Q: What surface of the target does this nanobody cover? The target is the FKBP-type PPIase domain of trigger factor from Leptospira borgpetersenii serovar Hardjo-bovis.

Target sequence: GDIIDMEYTVCEKGQEPKNASNTSNDYHLGHENNLKGFDENLYGLGVGDRKEFSHTFPEDYLQNEVAGKTFEYSVTIKALYVNILP

Starting nanobody: QVQLVESGGGLVQPGRSLRLSCAASGYSIYNYDLAWYRQAPGKQRELVASIGRALVIIYADSVKGRFTISRDNGKNTVYLQMNSLKPEDTAVYYCNVGSGGYWGQGTQVTVSS

Computed backbone of the complex, before any changes:
């Protein structure tokens, strides 16, 4: 899969979004260990595209602070790299 | 063999900044939840900051607005930027990967005049 750099905000559904955005660099789309159902929101986006979506964590997620909760994202694609394999 | 190596600790005056790094080897961090914990003498280890696989960031109330967690998957490294340091921040800081599965050896941060 492709590798992307993105700028994003995320907050729990029903909470007010924070003002500061965050950055995630070298995110590997489609990696087998990525959270299931998350990457589908990012496919088809190009540099400069912005998308808002929500994602609900499984009830049995190991990180208790997020387990079973729904988060709302706003993501802007800052860079896109094609994974060049030999 | 999974290994985590923390660095960037030291002795600094109140109000100064430090940047902690945790370099991982034996696996790629972009597949895991990442966290920094700290433990002061005589205290229980406490969560400082975490950043998850789905990009959710959590901070302890005592560090919000002063500390920033980030990850660099290309360098297989997680960072903790610590600004406006206070004596209360004195502790050994530990990198944690996999929601408690892997721990580093820790790096000492001392904030004192």
């Amino acid at each position: 899969g492709d590798i992307i750099d993105m700028e994003y905000t995320v907050c729990e559904k029903g909470q007010e979004p924070k003002n500061a955005s965050n950055t995630s660099n070298d995110y590997h789309l489609g990696h087998e260990n990525n959270l299931k159902g998350f990457d589908e929101n990012l496919y088809g986006l190009g540099v400069g595209d912005r998308k808002e979506f929500s994602h609900t964590f499984p009830e049995d997620y190991l990180q208790n602070e997020v387990a079973g909760k729904t988060f709302e994202y706003s993501v802007t694609i800052k860079a896109l790299y094609v994974n060049i394999l030999p | 063999q999974v290994q985590l190596v923390e660095s960037g600790g030291g002795l600094v005056q109140p109000g100064r900044s430090l940047r902690l790094s945790c370099a991982a080897s034996g696996y790629s961090i972009y597949n895991y939840d990442l966290a920094w914990y700290r433990q002061a003498p005589g205290k229980q280890r406490e969560l400082v900051a975490s950043i998850g696989r789905a990009l959710v960031i959590i901070y302890a109330d005592s560090v919000k607005g002063r500390f920033t967690i980030s990850r660099d998957n290309g360098k297989n490294t997680v960072y903790l930027q610590m600004n406006s340091l206070k004596p209360e921040d004195t502790a050994v800081y530990y990198c944690n990967v996999g929601s408690g599965g892997y721990w580093g050896q820790g790096t000492q941060v001392t904030v004192s005049s």

A: It covers a hydrophobic patch, including target Y8, F38, F57 and F71, and the neighbouring loops. CDR2 lies on the patch, while CDR1 reaches target H28, H31, N33 and Y61. Numbering is sequential along each chain, not by an antibody scheme. Every structure and binding outcome here is computed, not measured.

Q: What does Y30N/S99W do?

A: It is predicted to be neutral, so the starting design stays. In CDR1, residue 30 trades packing against target H28 and H31 for hydrogen bonds to D26 and H28. In CDR3, tryptophan rests on target L62 and Q63, where serine only grazed L62. Binder N73 also lets go of target D26, so gains and losses may cancel.

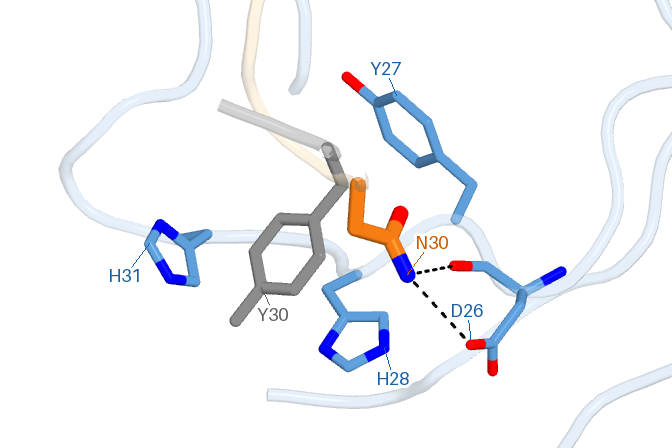
Y30N is shown with the old side chain gray, the new one orange, and target D26, H28 and H31 blue. These views use one predicted model apiece and draw its polar contacts as dashes; a bond that most other predictions lack is treated as absent in the text.

Q: And D33E/L55G?

A: Predicted affinity falls. Binder D33 had a hydrogen bond to target Y61, and L55 nestled among target M6, Y8, S24 and F38. The mutant cannot be placed reliably, so the longer acid, the missing hydrophobic side chain or both could be responsible.

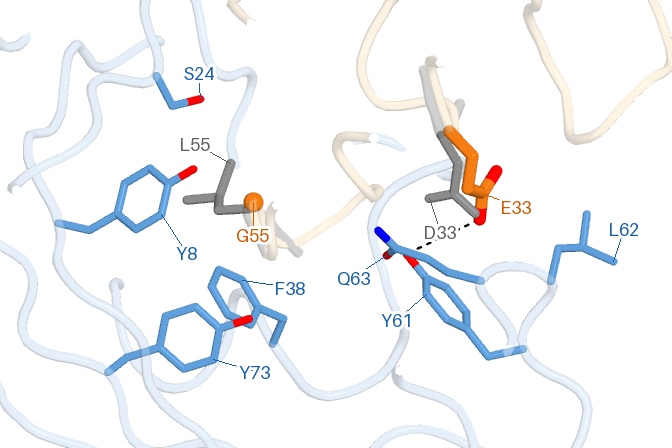
D33E/L55G is shown with target Y8, S24, F38 and Y61.

Q: How does N31F fare?

A: It comes out behind in the prediction. This CDR1 asparagine hydrogen-bonded to target H31 and lay against target N33. The mutant's binding position is uncertain, but a bulky nonpolar ring plausibly suits this polar loop poorly.

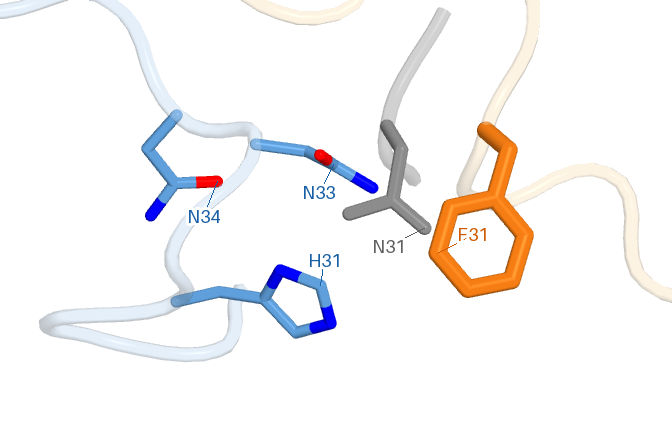
N31F appears beside target H31, N33 and N34.

Q: What about G52N, in CDR2?

A: Predicted affinity rises, making this the best design so far. Glycine hardly reached target Q63, whereas asparagine hydrogen-bonds to it and leans on target F57. It seems to fill unused space while giving the target's amide a partner.

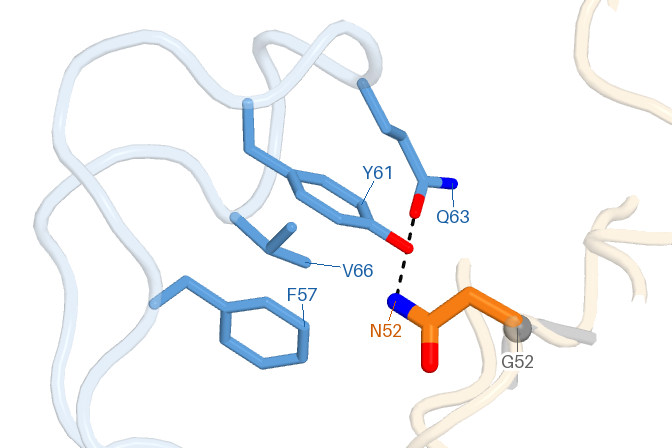
G52N is drawn with target F57, Y61, Q63 and V66.

Q: What happens when A54V is added?

A: The mutation is predicted to be deleterious and is dropped. Like alanine, valine touches target F38 and F57 and hydrogen-bonds through its backbone to target Y73. It even adds target L35, so the contacts do not explain the loss, though crowding is possible.

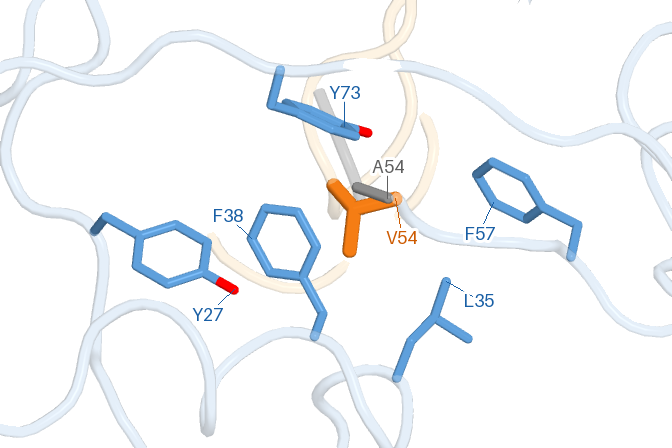
A54V sits among target L35, F38, F57 and Y73.

Q: And Y32A/A54G?

A: This mutant comes out ahead in the prediction, and both mutations are kept. G54 gives up alanine's packing but retains the backbone bond to target Y73, while residue 32 loses a marginal touch on target N33. CDR1 rearranges: binder Y30 and N31 exchange hydrogen bonds to target H31 for ones to H28, N33 and N34. Smaller residues may let the loops settle, but neither mutation can be credited alone.

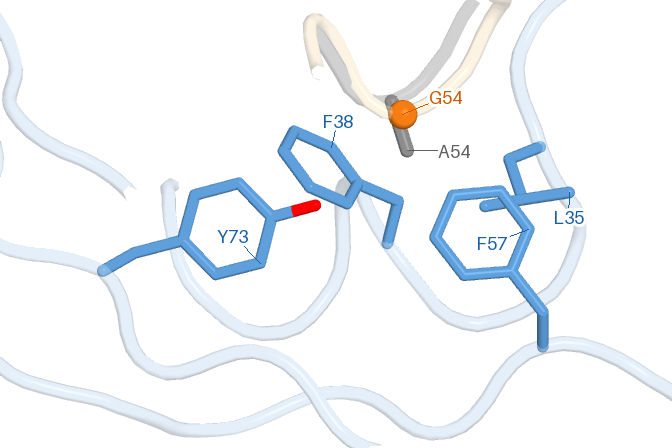
A54G is shown with target L35, F38, F57 and Y73.

Q: What does S99V do?

A: Predicted affinity holds steady, so serine stays. Valine keeps the contact with target L62 and adds Q63. Meanwhile binder N31 gains contacts and Y30 loses some, with no evident net benefit.

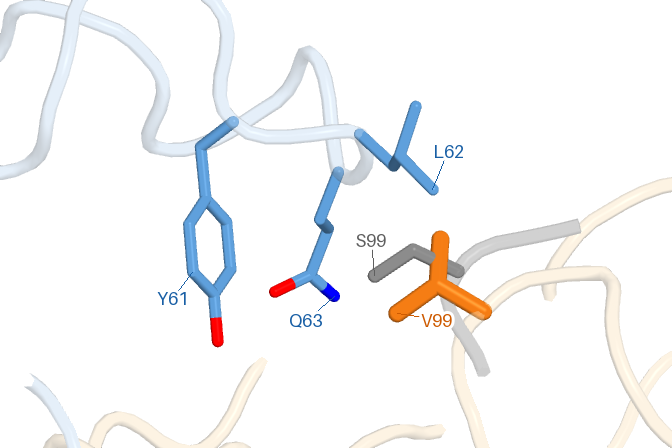
S99V appears beside target Y61, L62 and Q63.

Q: And G101E?

A: It is predicted to be neutral and is not kept. Neither residue at this CDR3 position makes lasting contact with the target, which probably explains why the charge matters little.

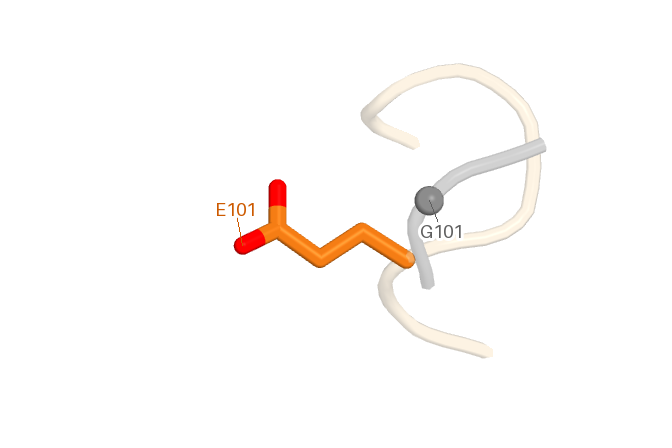
G101E is shown with no target residue near enough to draw.

Q: How does R53Q/S99V fare?

A: The pair is predicted to be beneficial and is carried forward. Like arginine, Q53 in CDR2 hydrogen-bonds to target Y61 and the backbone of target N33. It also packs against Y61 and bonds to it through its own backbone, and binder N52 now meets that ring too. V99 rests on target L62, as serine did. Since S99V alone made no difference, R53Q probably drives the gain, perhaps because a shorter, uncharged side chain fits more closely.

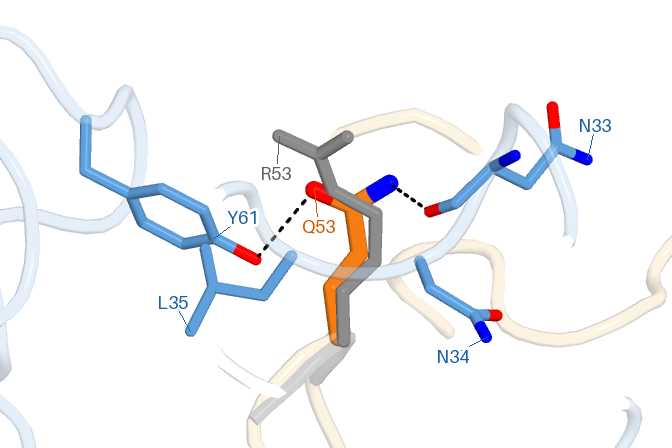
R53Q is drawn with target N33, N34, L35 and Y61.

Q: What about Y30Q?

A: Predicted affinity falls. Tyrosine lay against target H28, H31 and N34, with hydrogen bonds to H28, N33 and N34. Glutamine holds on to target H28 and adds Y27 but loses the rest, suggesting that the ring spans this loop better in the present design.

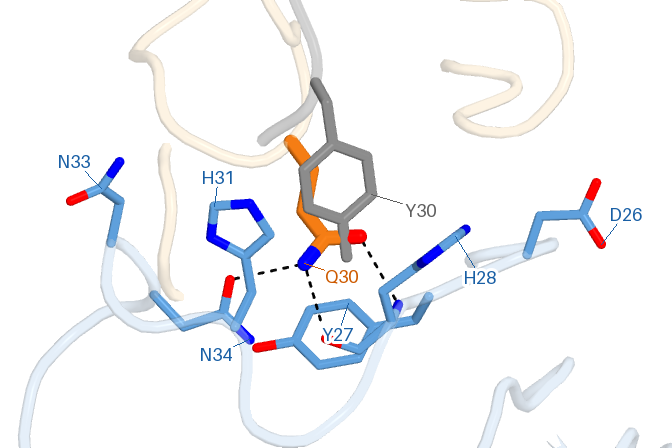
Y30Q appears with target Y27, H28, H31, N33 and N34.

Q: And N52L/Q53R?

A: It comes out far behind in the prediction. Leucine touches target Q63 and V66, but cannot make asparagine's hydrogen bond to Q63 and leaves target F57 and Y61. Arginine gives up glutamine's extra hold on Y61, and binder S50 loses its bond to Q63. Together, the mutations appear to unravel a polar network.

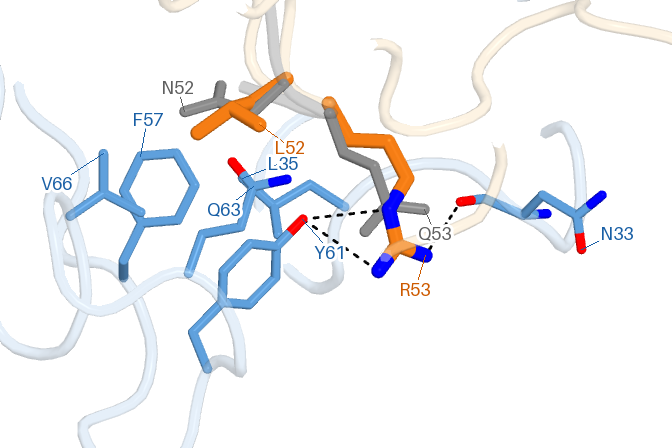
N52L/Q53R is shown with target N33, F57, Y61, Q63 and V66.

Q: What does D33S/G54V do?

A: Predicted affinity falls sharply. Binder D33 bonded to and pressed against target Y61, and the G54 backbone bonded to target Y73. No dependable arrangement emerges for the mutant. Serine may be too short and valine too bulky, the latter echoing A54V.

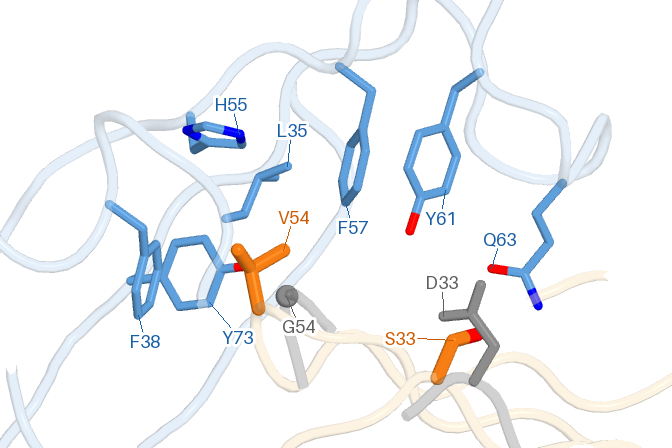
D33S/G54V is drawn with target F38, F57, Y61 and Y73.

Q: How about S50Q/Q53V?

A: It is predicted to be strongly deleterious. Q50 keeps serine's hydrogen bond to target Q63 and adds packing there. V53, however, touches only target L35, losing the bonds to N33 and Y61, and binder Y30 loses hydrogen bonds too. That points toward Q53V, although the pair does not isolate it.

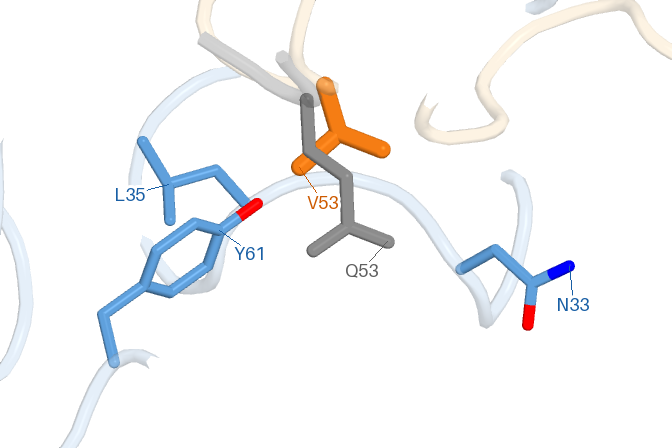
Q53V appears beside target N33, L35 and Y61.

Q: And I57L?

A: Predicted affinity rises, and the mutation joins the best design so far. Isoleucine at this CDR2 position only brushed target Y8 and N22, while leucine settles against N22. Framework N73 also gains a hydrogen bond to target D26. Branching farther from the backbone may improve the fit.

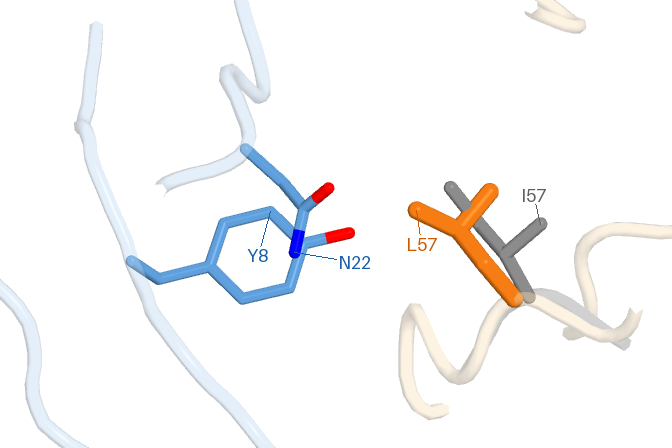
I57L is shown with target Y8 and N22.

Q: What happens with Y30N/L57R?

A: This mutant comes out well behind in the prediction, a large loss. N30 bonds to target D26 and H28 but abandons H31, N33 and N34. R57 replaces packing on target N22 with a hydrogen bond, and binder Q53 loses part of its grip on target Y61. Y30N was tolerated earlier alongside S99W, so the cost could come from L57R or from the changed setting of residue 30.

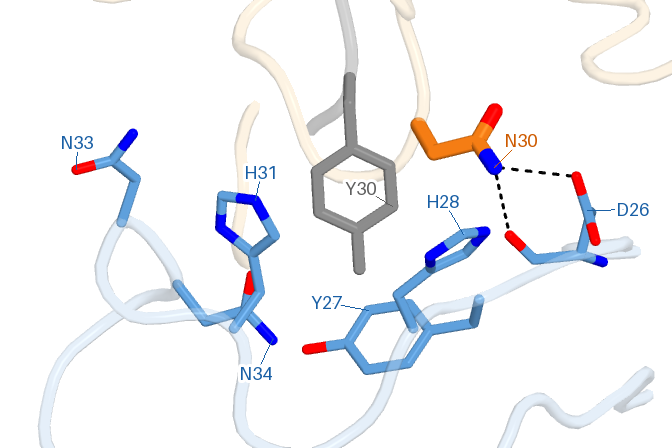
Y30N is drawn with target D26, H28, H31, N33 and N34.

Q: And L57T?

A: Predicted affinity falls, so leucine stays. Threonine has no stable contact with the target, apparently being too short to rest on N22, and binder N73 loses the bond it had gained to target D26.

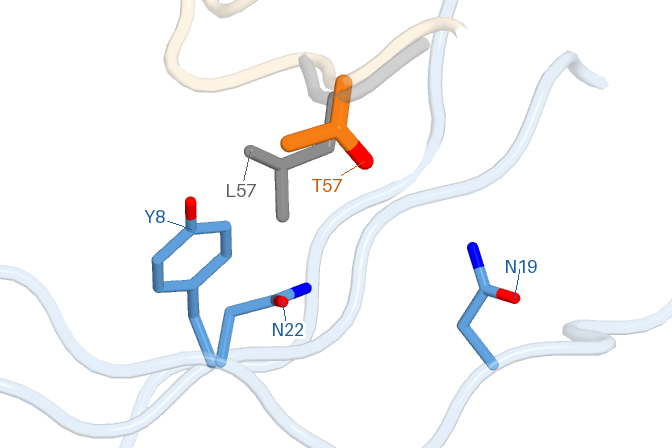
L57T appears with target Y8, N19 and N22.

Q: Which design is best overall?

A: The one carrying Y32A/G52N/R53Q/A54G/I57L/S99V. It comes out far ahead of the start in the prediction, with a confidently modelled interface.

Its sequence: QVQLVESGGGLVQPGRSLRLSCAASGYSIYNADLAWYRQAPGKQRELVASINQGLVLIYADSVKGRFTISRDNGKNTVYLQMNSLKPEDTAVYYCNVGVGGYWGQGTQVTVSS

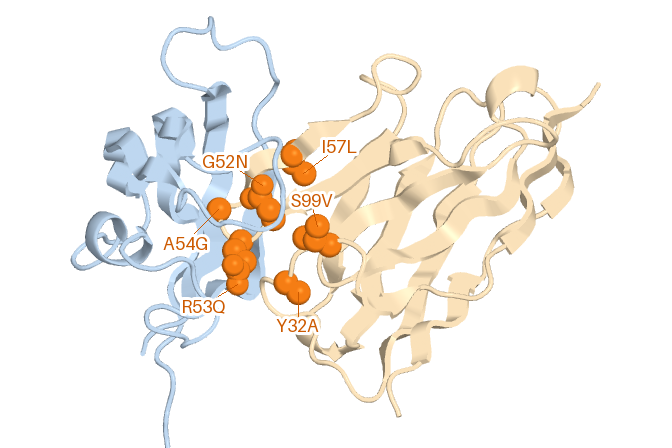
The whole complex shows the target in pale blue and the binder in pale orange, with side chains changed from the start as orange spheres.

Q: What does this target want from a binder?

A: The predictions favor a CDR2 that combines hydrogen bonding with close packing. Binder S50, N52 and Q53, helped by D33 in CDR1, supply polar partners for target Y61 and Q63, with amides preferred at 52 and 53. A small residue suits position 54, whose backbone bonds to target Y73. Hydrophobic binder L55 and V56 cover target Y8, F57 and F71, and leucine at binder position 57 reaches target N22. In CDR1, an aromatic Y30 and a polar N31 hold the target's H28 to N34 stretch.

The predictions disfavor phenylalanine at binder position 31, valine at 54, glutamine at 30 and threonine at 57. Aliphatic residues at 52 or 53 also look risky, though that evidence comes from paired mutations. CDR3 positions 99 and 101 appear to matter little.